# Shaping a nanobody against a short-chain dehydrogenase/reductase

The target is a short-chain dehydrogenase/reductase from the Terrabacteria group, and its sequence may represent just one domain.

Target sequence: MTKTILITGTSSGLGKGTARLFAHEGWNVVATMRRPEEERDLVQLPNVLVTRLDVQDRVSIVSAIEAAIARFERIDAVFKVVRRQ

Starting nanobody, 125 residues: EVQLLESGGGLVQPGGSLRLSCAASGRTRGTIAMGWFRQAPGKGREFVATIFWRLGETYYGDSVKGRFTISRDNSKNTAYLQMNSLRAEDTAVYYCAANTNVTGDALIAEGYDYWGQGTQVTVSS

This is the structural model for those sequences.
Amino acid sequence: MTKTILITGTSSGLGKGTARLFAHEGWNVVATMRRPEEERDLVQLPNVLVTRLDVQDRVSIVSAIEAAIARFERIDAVFKVVRRQ
Amino acid sequence: EVQLLESGGGLVQPGGSLRLSCAASGRTRGTIAMGWFRQAPGKGREFVATIFWRLGETYYGDSVKGRFTISRDNSKNTAYLQMNSLRAEDTAVYYCAANTNVTGDALIAEGYDYWGQGTQVTVSS
């Protein structure tokens, strides 16, 4: 069945690129970010769910996982994007 | 759409207990969390408790923490609020709500897009 990956920090840079790559490769993608309402590009991909996740806010983390399972039924991998520079 | 039906409200003495139920029907698959809010006359809605539907994680308002317990039965699409050690200040209309909005905050009323009709809880000697 289609695998699902949850990726942090997907509003720009490496995280956004990673989300696009996995979506292109046929994964379901949960693209998380602090301000999902500002995202204009990833929301246009049919197998991408854009949702809020703030690592300092446990409720947002739980909510993102719930939304992922509600939409795609599974999470197979988690990718934490760490900004450098 | 999600329909929510509350039950279990009533009149109870201080120190007593009451159990509220909220049955969800319709397109419930998208439910992220179910919560309880309450509104006393002349006041805004106060967050009481929330439960994340699949993970079972719970959160409580400060005024009810330690006295109230939220739970759910996924097979019945029903959330419960067990209210113990009731006080007069718990008197309010209790509303069940469902959060299906992936960007909604499950700890505030604005994060909830479906609401029940409310059930009255009155705590009086």

The site centers on a target helix running from Arg58 to Ala70, with a neighboring strand from Leu49 to Arg52 and nearby Pro36. The nanobody meets it with all three binding loops, CDR1, CDR2 and CDR3. Numbering is sequential along each chain and follows no antibody scheme.

All structures and outcomes here come from a structure prediction model, so real binding may differ. Each candidate carries edits to the best nanobody so far, called the parent, and is compared with it.

## CDR3 and the strand

Problem: What happens when CDR3 takes N101Q and T103S together?

Solution: Predicted binding is improved. The binder's Thr103 rests against target Pro36, whereas Ser103 hydrogen bonds to target Thr51 and the backbone of Arg52. Binder Val102 trades its backbone hydrogen bond to Thr51 for side-chain packing. Position 101 has no steady contact either way, so serine is the likelier cause, though it is not isolated. Both edits carry forward.

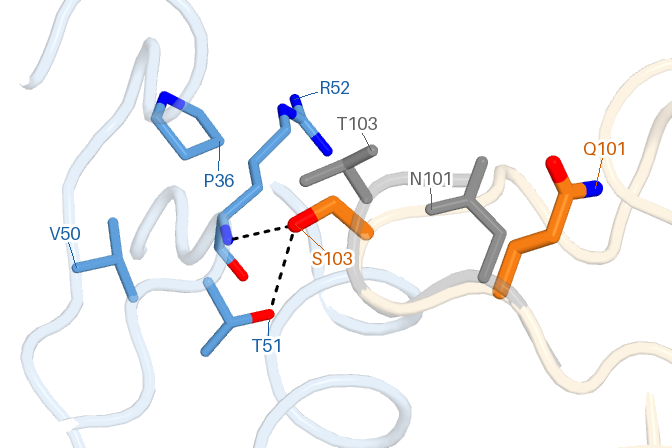
T103S and N101Q, with old side chains in gray, new ones in orange and target Pro36, Val50, Thr51 and Arg52 in blue. The close-ups each come from a single predicted structure, whose polar contacts are dashed; a bond that most other predictions lack is treated as absent in the text.

Problem: How does the new parent respond to E57S in CDR2 plus S103T?

Solution: The pair is predicted to destabilize the complex strongly. Binder Glu57 forms a salt bridge with target Arg58 and packs against Val62, but the shorter, neutral serine only grazes Val62. Thr103 returns to target Pro36 and gives up serine's hydrogen bonds, although Val102 regains its own. Either loss could matter.

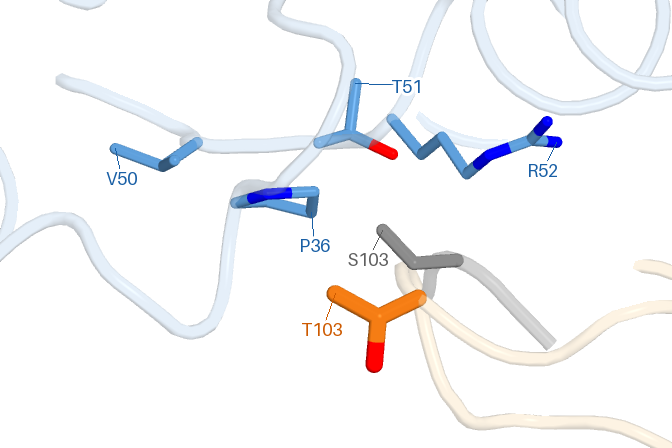
S103T beside target Pro36, Val50, Thr51 and Arg52.

## Along the helix

Problem: What does L107K do in CDR3?

Solution: Predicted binding is reduced. Both leucine and lysine lie against target Val59, so the contacts alone don't explain it. A charged side chain may simply suit this nonpolar spot less well.

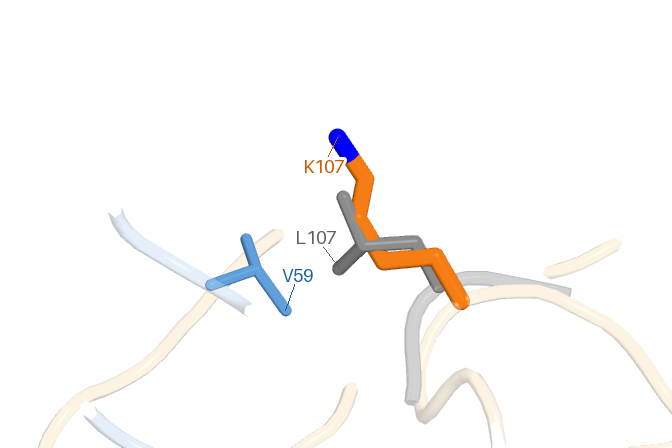
L107K next to target Val59.

Problem: How do W53H and Y59I fare together in CDR2?

Solution: Predicted binding is sharply reduced. Binder His53 keeps the backbone hydrogen bond that Trp53 makes to target Glu66, and binder Ile59 meets target Val59 as tyrosine does. With the same partners retained, the cause is unclear, though both edits remove a large aromatic surface.

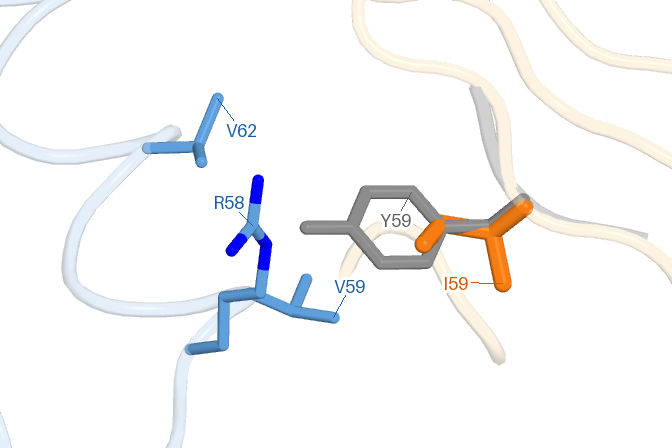
Y59I with target Arg58, Val59 and Val62.

Problem: What follows from L55Q with Y59V?

Solution: These edits are predicted to destabilize the complex greatly, and the model cannot place the binder with confidence. In the parent, binder Leu55 lies against target Ile65 and Glu66, while Tyr59 covers target Val59. Making one polar and the other smaller plausibly weakens both nonpolar contacts.

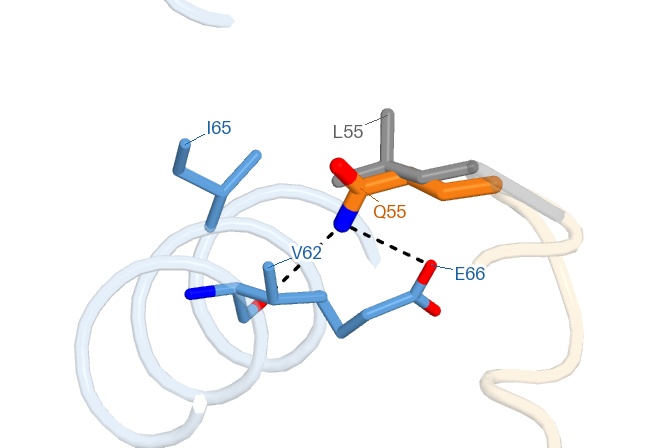
L55Q near target Val62, Ile65 and Glu66.

Problem: And if L55M is paired with S103H?

Solution: Predicted binding is reduced. Methionine preserves leucine's packing on target Ile65 and Glu66 and its backbone hydrogen bond to Glu66, although binder Trp53 loses its own bond there. His103 sits against target Pro36 without serine's hydrogen bonds to the strand. That loss is a reasonable suspect, but methionine may contribute.

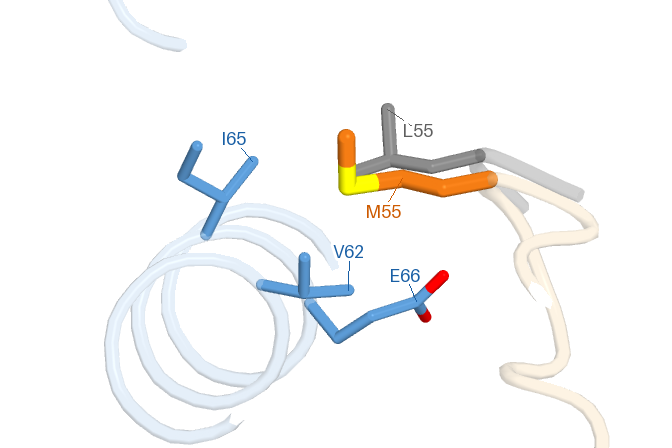
L55M alongside target Val62, Ile65 and Glu66.

Problem: What is the effect of F52W in CDR2 with V102I in CDR3?

Solution: There is a large reduction in predicted binding. Like Phe52, the binder's Trp52 spans target Val59, Val62, Ser63 and Glu66, and it adds a hydrogen bond to Ser63. Ile102 keeps target Leu49 and Thr51 but loses Ala67, and binder Trp53 loses its bond to Glu66. The extra bulk may disturb a close fit, which one new hydrogen bond does not offset.

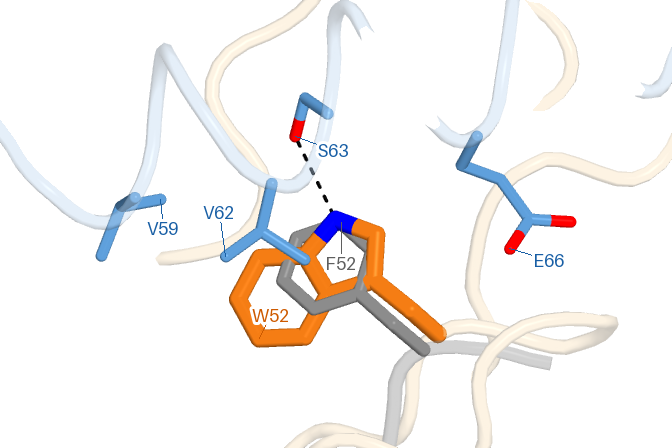
F52W against target Val59, Val62, Ser63 and Glu66.

## CDR1 and CDR2 across the helix

Problem: What does I32L change in CDR1?

Solution: This edit is predicted to stabilize the complex. Leucine touches target Glu66 and Ala67, just as isoleucine does. Nearby, binder Leu55 gains contact with target Val62, while Trp53 loses its backbone bond to Glu66. Moving the side chain's branch point outward may let the loops settle more snugly. Leu32 joins the parent.

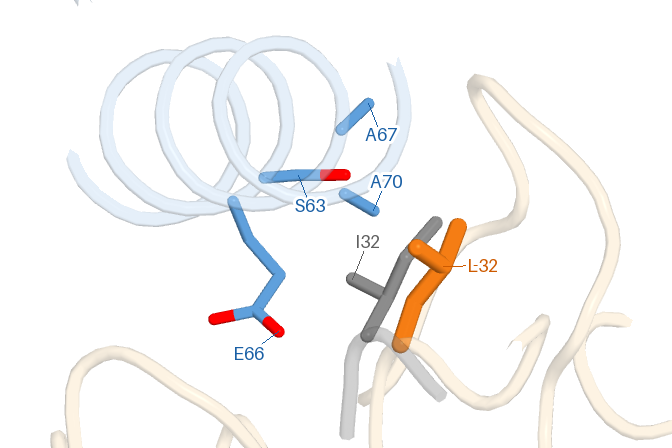
I32L with target Ser63, Glu66, Ala67 and Ala70.

Problem: How does this parent take Y59R and S103E?

Solution: Predicted binding is greatly reduced. Binder Arg59 only brushes target Arg58, Val59 and Val62, and the salt bridge from binder Glu57 to Arg58 disappears, perhaps because a second positive charge now crowds it. Glu103 loses serine's hydrogen bonds and hardly reaches target Val50. Both ends of the interface suffer, so neither edit can be singled out.

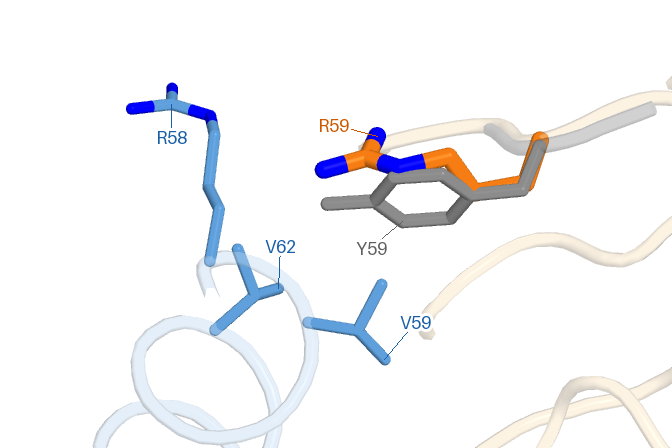
Y59R near target Arg58, Val59 and Val62.

Problem: What about R29S and T31I in CDR1?

Solution: Predicted binding is essentially unchanged. Binder Arg29 pairs with target Glu73 in the starting design, but has no steady contact in this parent, and neither does serine. Position 31 just skims target Glu66 as either residue. Both seem peripheral, and the parent stays as it is.

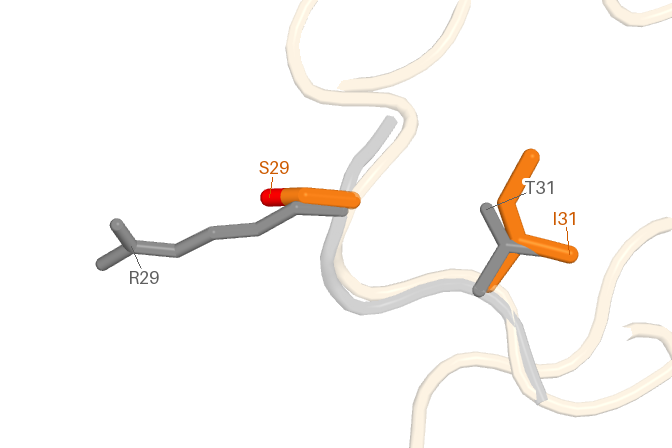
T31I and R29S, with no target residue close enough to be drawn.

Problem: What does R54M do in CDR2?

Solution: Methionine is predicted to destabilize the complex markedly. Binder Arg54 forms a salt bridge with target Glu66 and lies along Glu66, Ile69 and Ala70. Met54 keeps the backbone hydrogen bond and some packing, but loses the charge pair and Ala70. Binder Leu55 also leaves target Val62, while Trp53 regains its bond to Glu66. This single edit suggests that arginine's charge and reach both count.

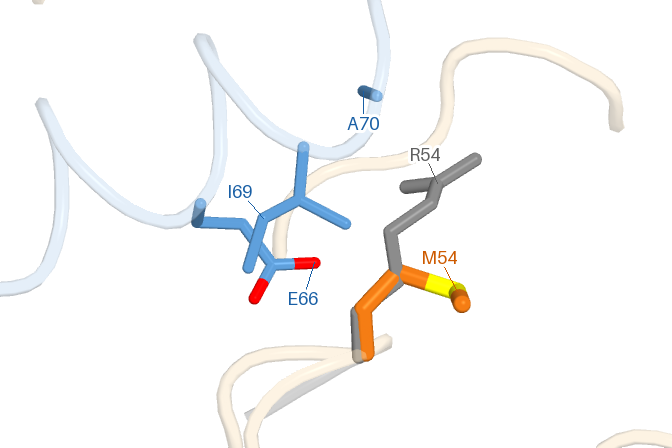
R54M beside target Glu66, Ile69 and Ala70.

## The patch around target Val59

Problem: How does Y59V fare alone?

Solution: Predicted binding is reduced. The binder's tyrosine packs against target Val59, but valine makes only a glancing contact, probably because it is too short.

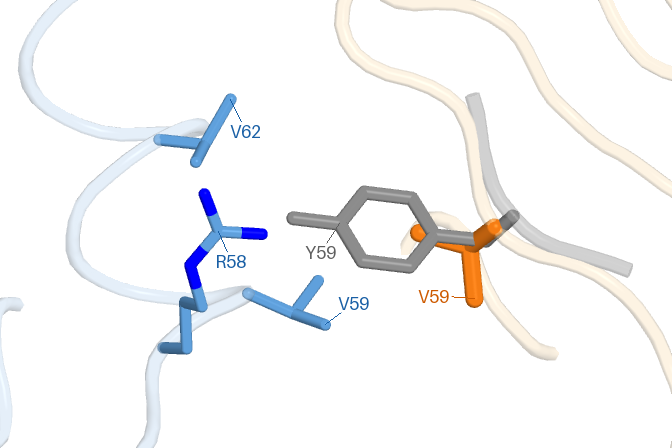
Y59V with target Arg58, Val59 and Val62.

Problem: And Y59I alone?

Solution: Isoleucine is predicted to destabilize the complex. It reaches target Val59, but binder Phe52 loses contact with that residue. Taken with the valine result, this suggests that nonpolar character is not enough, and that tyrosine's broad ring helps organize the patch.

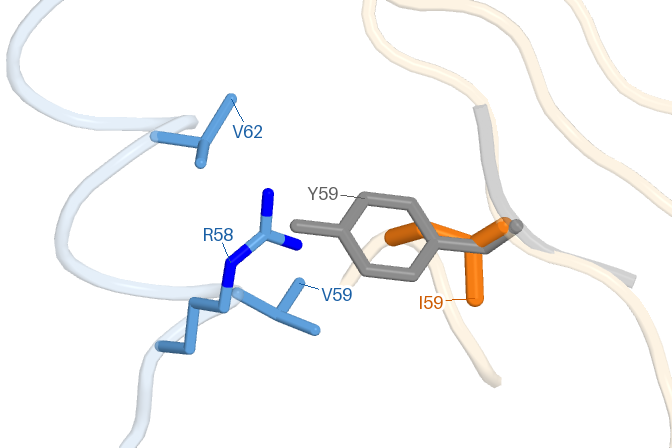
Y59I beside target Arg58, Val59 and Val62.

Problem: What happens with F52L and E57L?

Solution: Predicted binding is severely reduced, and no reliable arrangement of the complex emerges. The edits remove the binder ring that spans target Val59 to Glu66 and the acid that pairs with target Arg58. Leucine offers neither a flat face nor a charge, though the share of each edit is unknown.

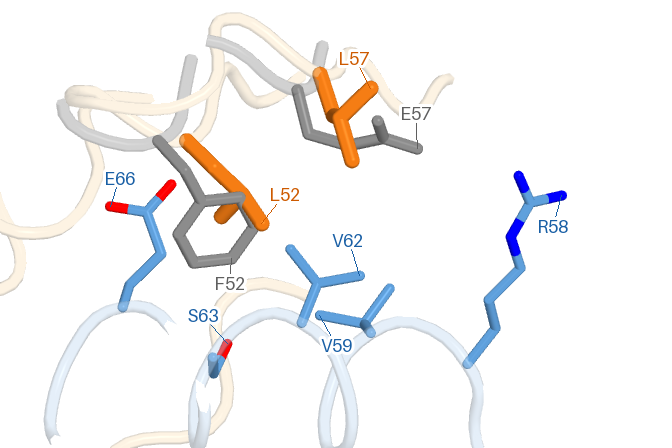
F52L and E57L with target Arg58, Val59, Val62, Ser63 and Glu66.

## Around target Glu66

Problem: What comes of L55G with G104T in CDR3?

Solution: The pair is predicted to destabilize the complex substantially. Binder Gly55 keeps the backbone bond to target Glu66, but has no side chain to cover Val62, Ile65 and Glu66. Position 104 only grazes target Ser63 before and after, while binder Val102 loses Leu49. The missing leucine is a likely cause, though threonine may also strain CDR3.

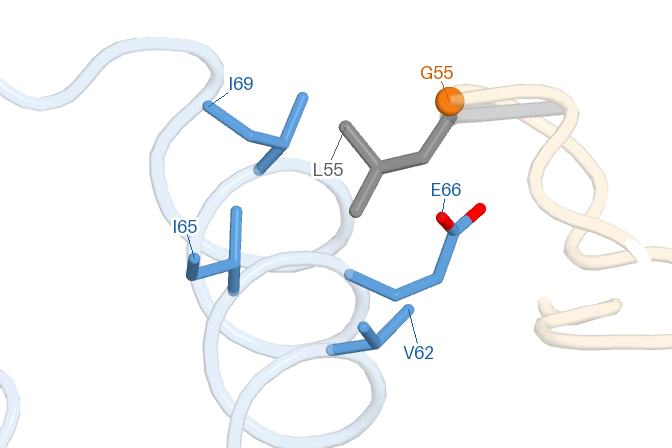
L55G near target Val62, Ile65, Glu66 and Ile69.

Problem: How do L32F and R54L behave together?

Solution: Predicted binding is much reduced, and the binder's placement becomes uncertain. Leu54 cannot form arginine's salt bridge with target Glu66, echoing R54M. Binder Phe32 may also be too bulky for the space by target Glu66 and Ala67, but no dependable contacts are available to check this.

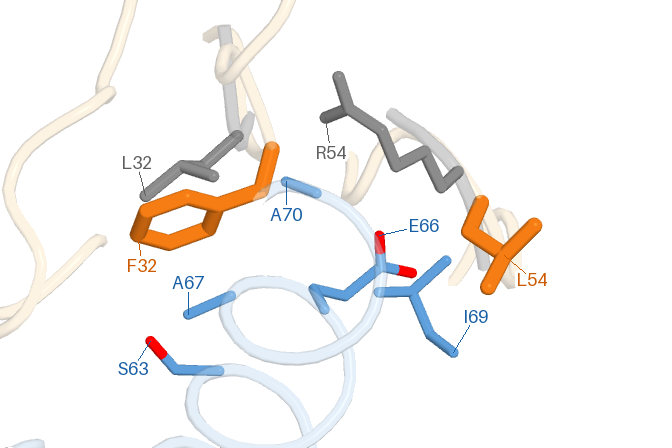
R54L and L32F with target Ser63, Glu66, Ala67, Ile69 and Ala70.

Problem: What is the result of R54Q with L55I?

Solution: Predicted binding is heavily reduced, with no trustworthy position for the binder. Gln54 is polar but lacks the charge to pair with target Glu66. Ile55 branches nearer the backbone than leucine and may fit target Val62 and Ile65 differently. The lost charge is consistent with the other edits at position 54, though isoleucine's part is unresolved.

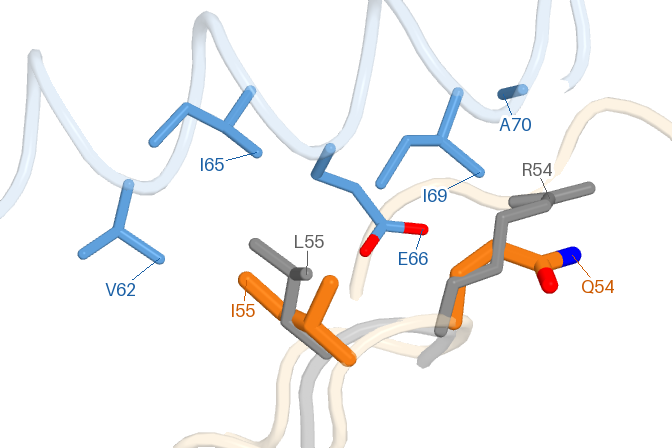
L55I and R54Q with target Val62, Ile65, Glu66, Ile69 and Ala70.

## What this target wants

The best design carries I32L, N101Q and T103S. Its predicted binding is greatly improved over the start, and its interface is modelled with confidence.

Final sequence: EVQLLESGGGLVQPGGSLRLSCAASGRTRGTLAMGWFRQAPGKGREFVATIFWRLGETYYGDSVKGRFTISRDNSKNTAYLQMNSLRAEDTAVYYCAANTQVSGDALIAEGYDYWGQGTQVTVSS

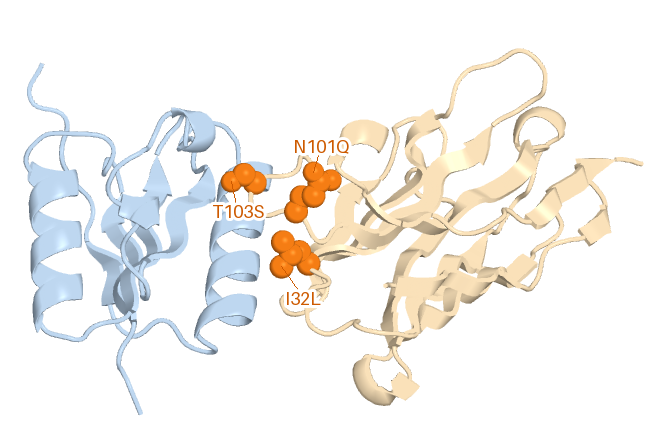
The final complex, with the target in pale blue, the binder in pale orange and side chains that differ from the start as orange spheres.

The predictions favor a nonpolar cover for the target helix, flanked by complementary charges. Binder Arg54 pairs with target Glu66, and binder Glu57 with target Arg58. Between them, binder Phe52 and Leu55 cover target Val62 and its neighbors, while Tyr59 and Leu107 meet target Val59. At binder position 32, leucine is preferred to isoleucine against target Glu66 and Ala67.

At the strand, the favored design uses binder Val102 against target Leu49 and Thr51, and a small hydroxyl side chain, Ser103, to hydrogen bond with Thr51 and the Arg52 backbone. Binder positions 29 and 31 appear more tolerant.

Single edits argue against removing the charge of binder Arg54, replacing Tyr59 with a smaller branched residue, or putting lysine at 107. Paired edits suggest, less firmly, avoiding neutral residues at 57, size changes at 52, small or polar residues at 55, and anything bulkier than serine at 103.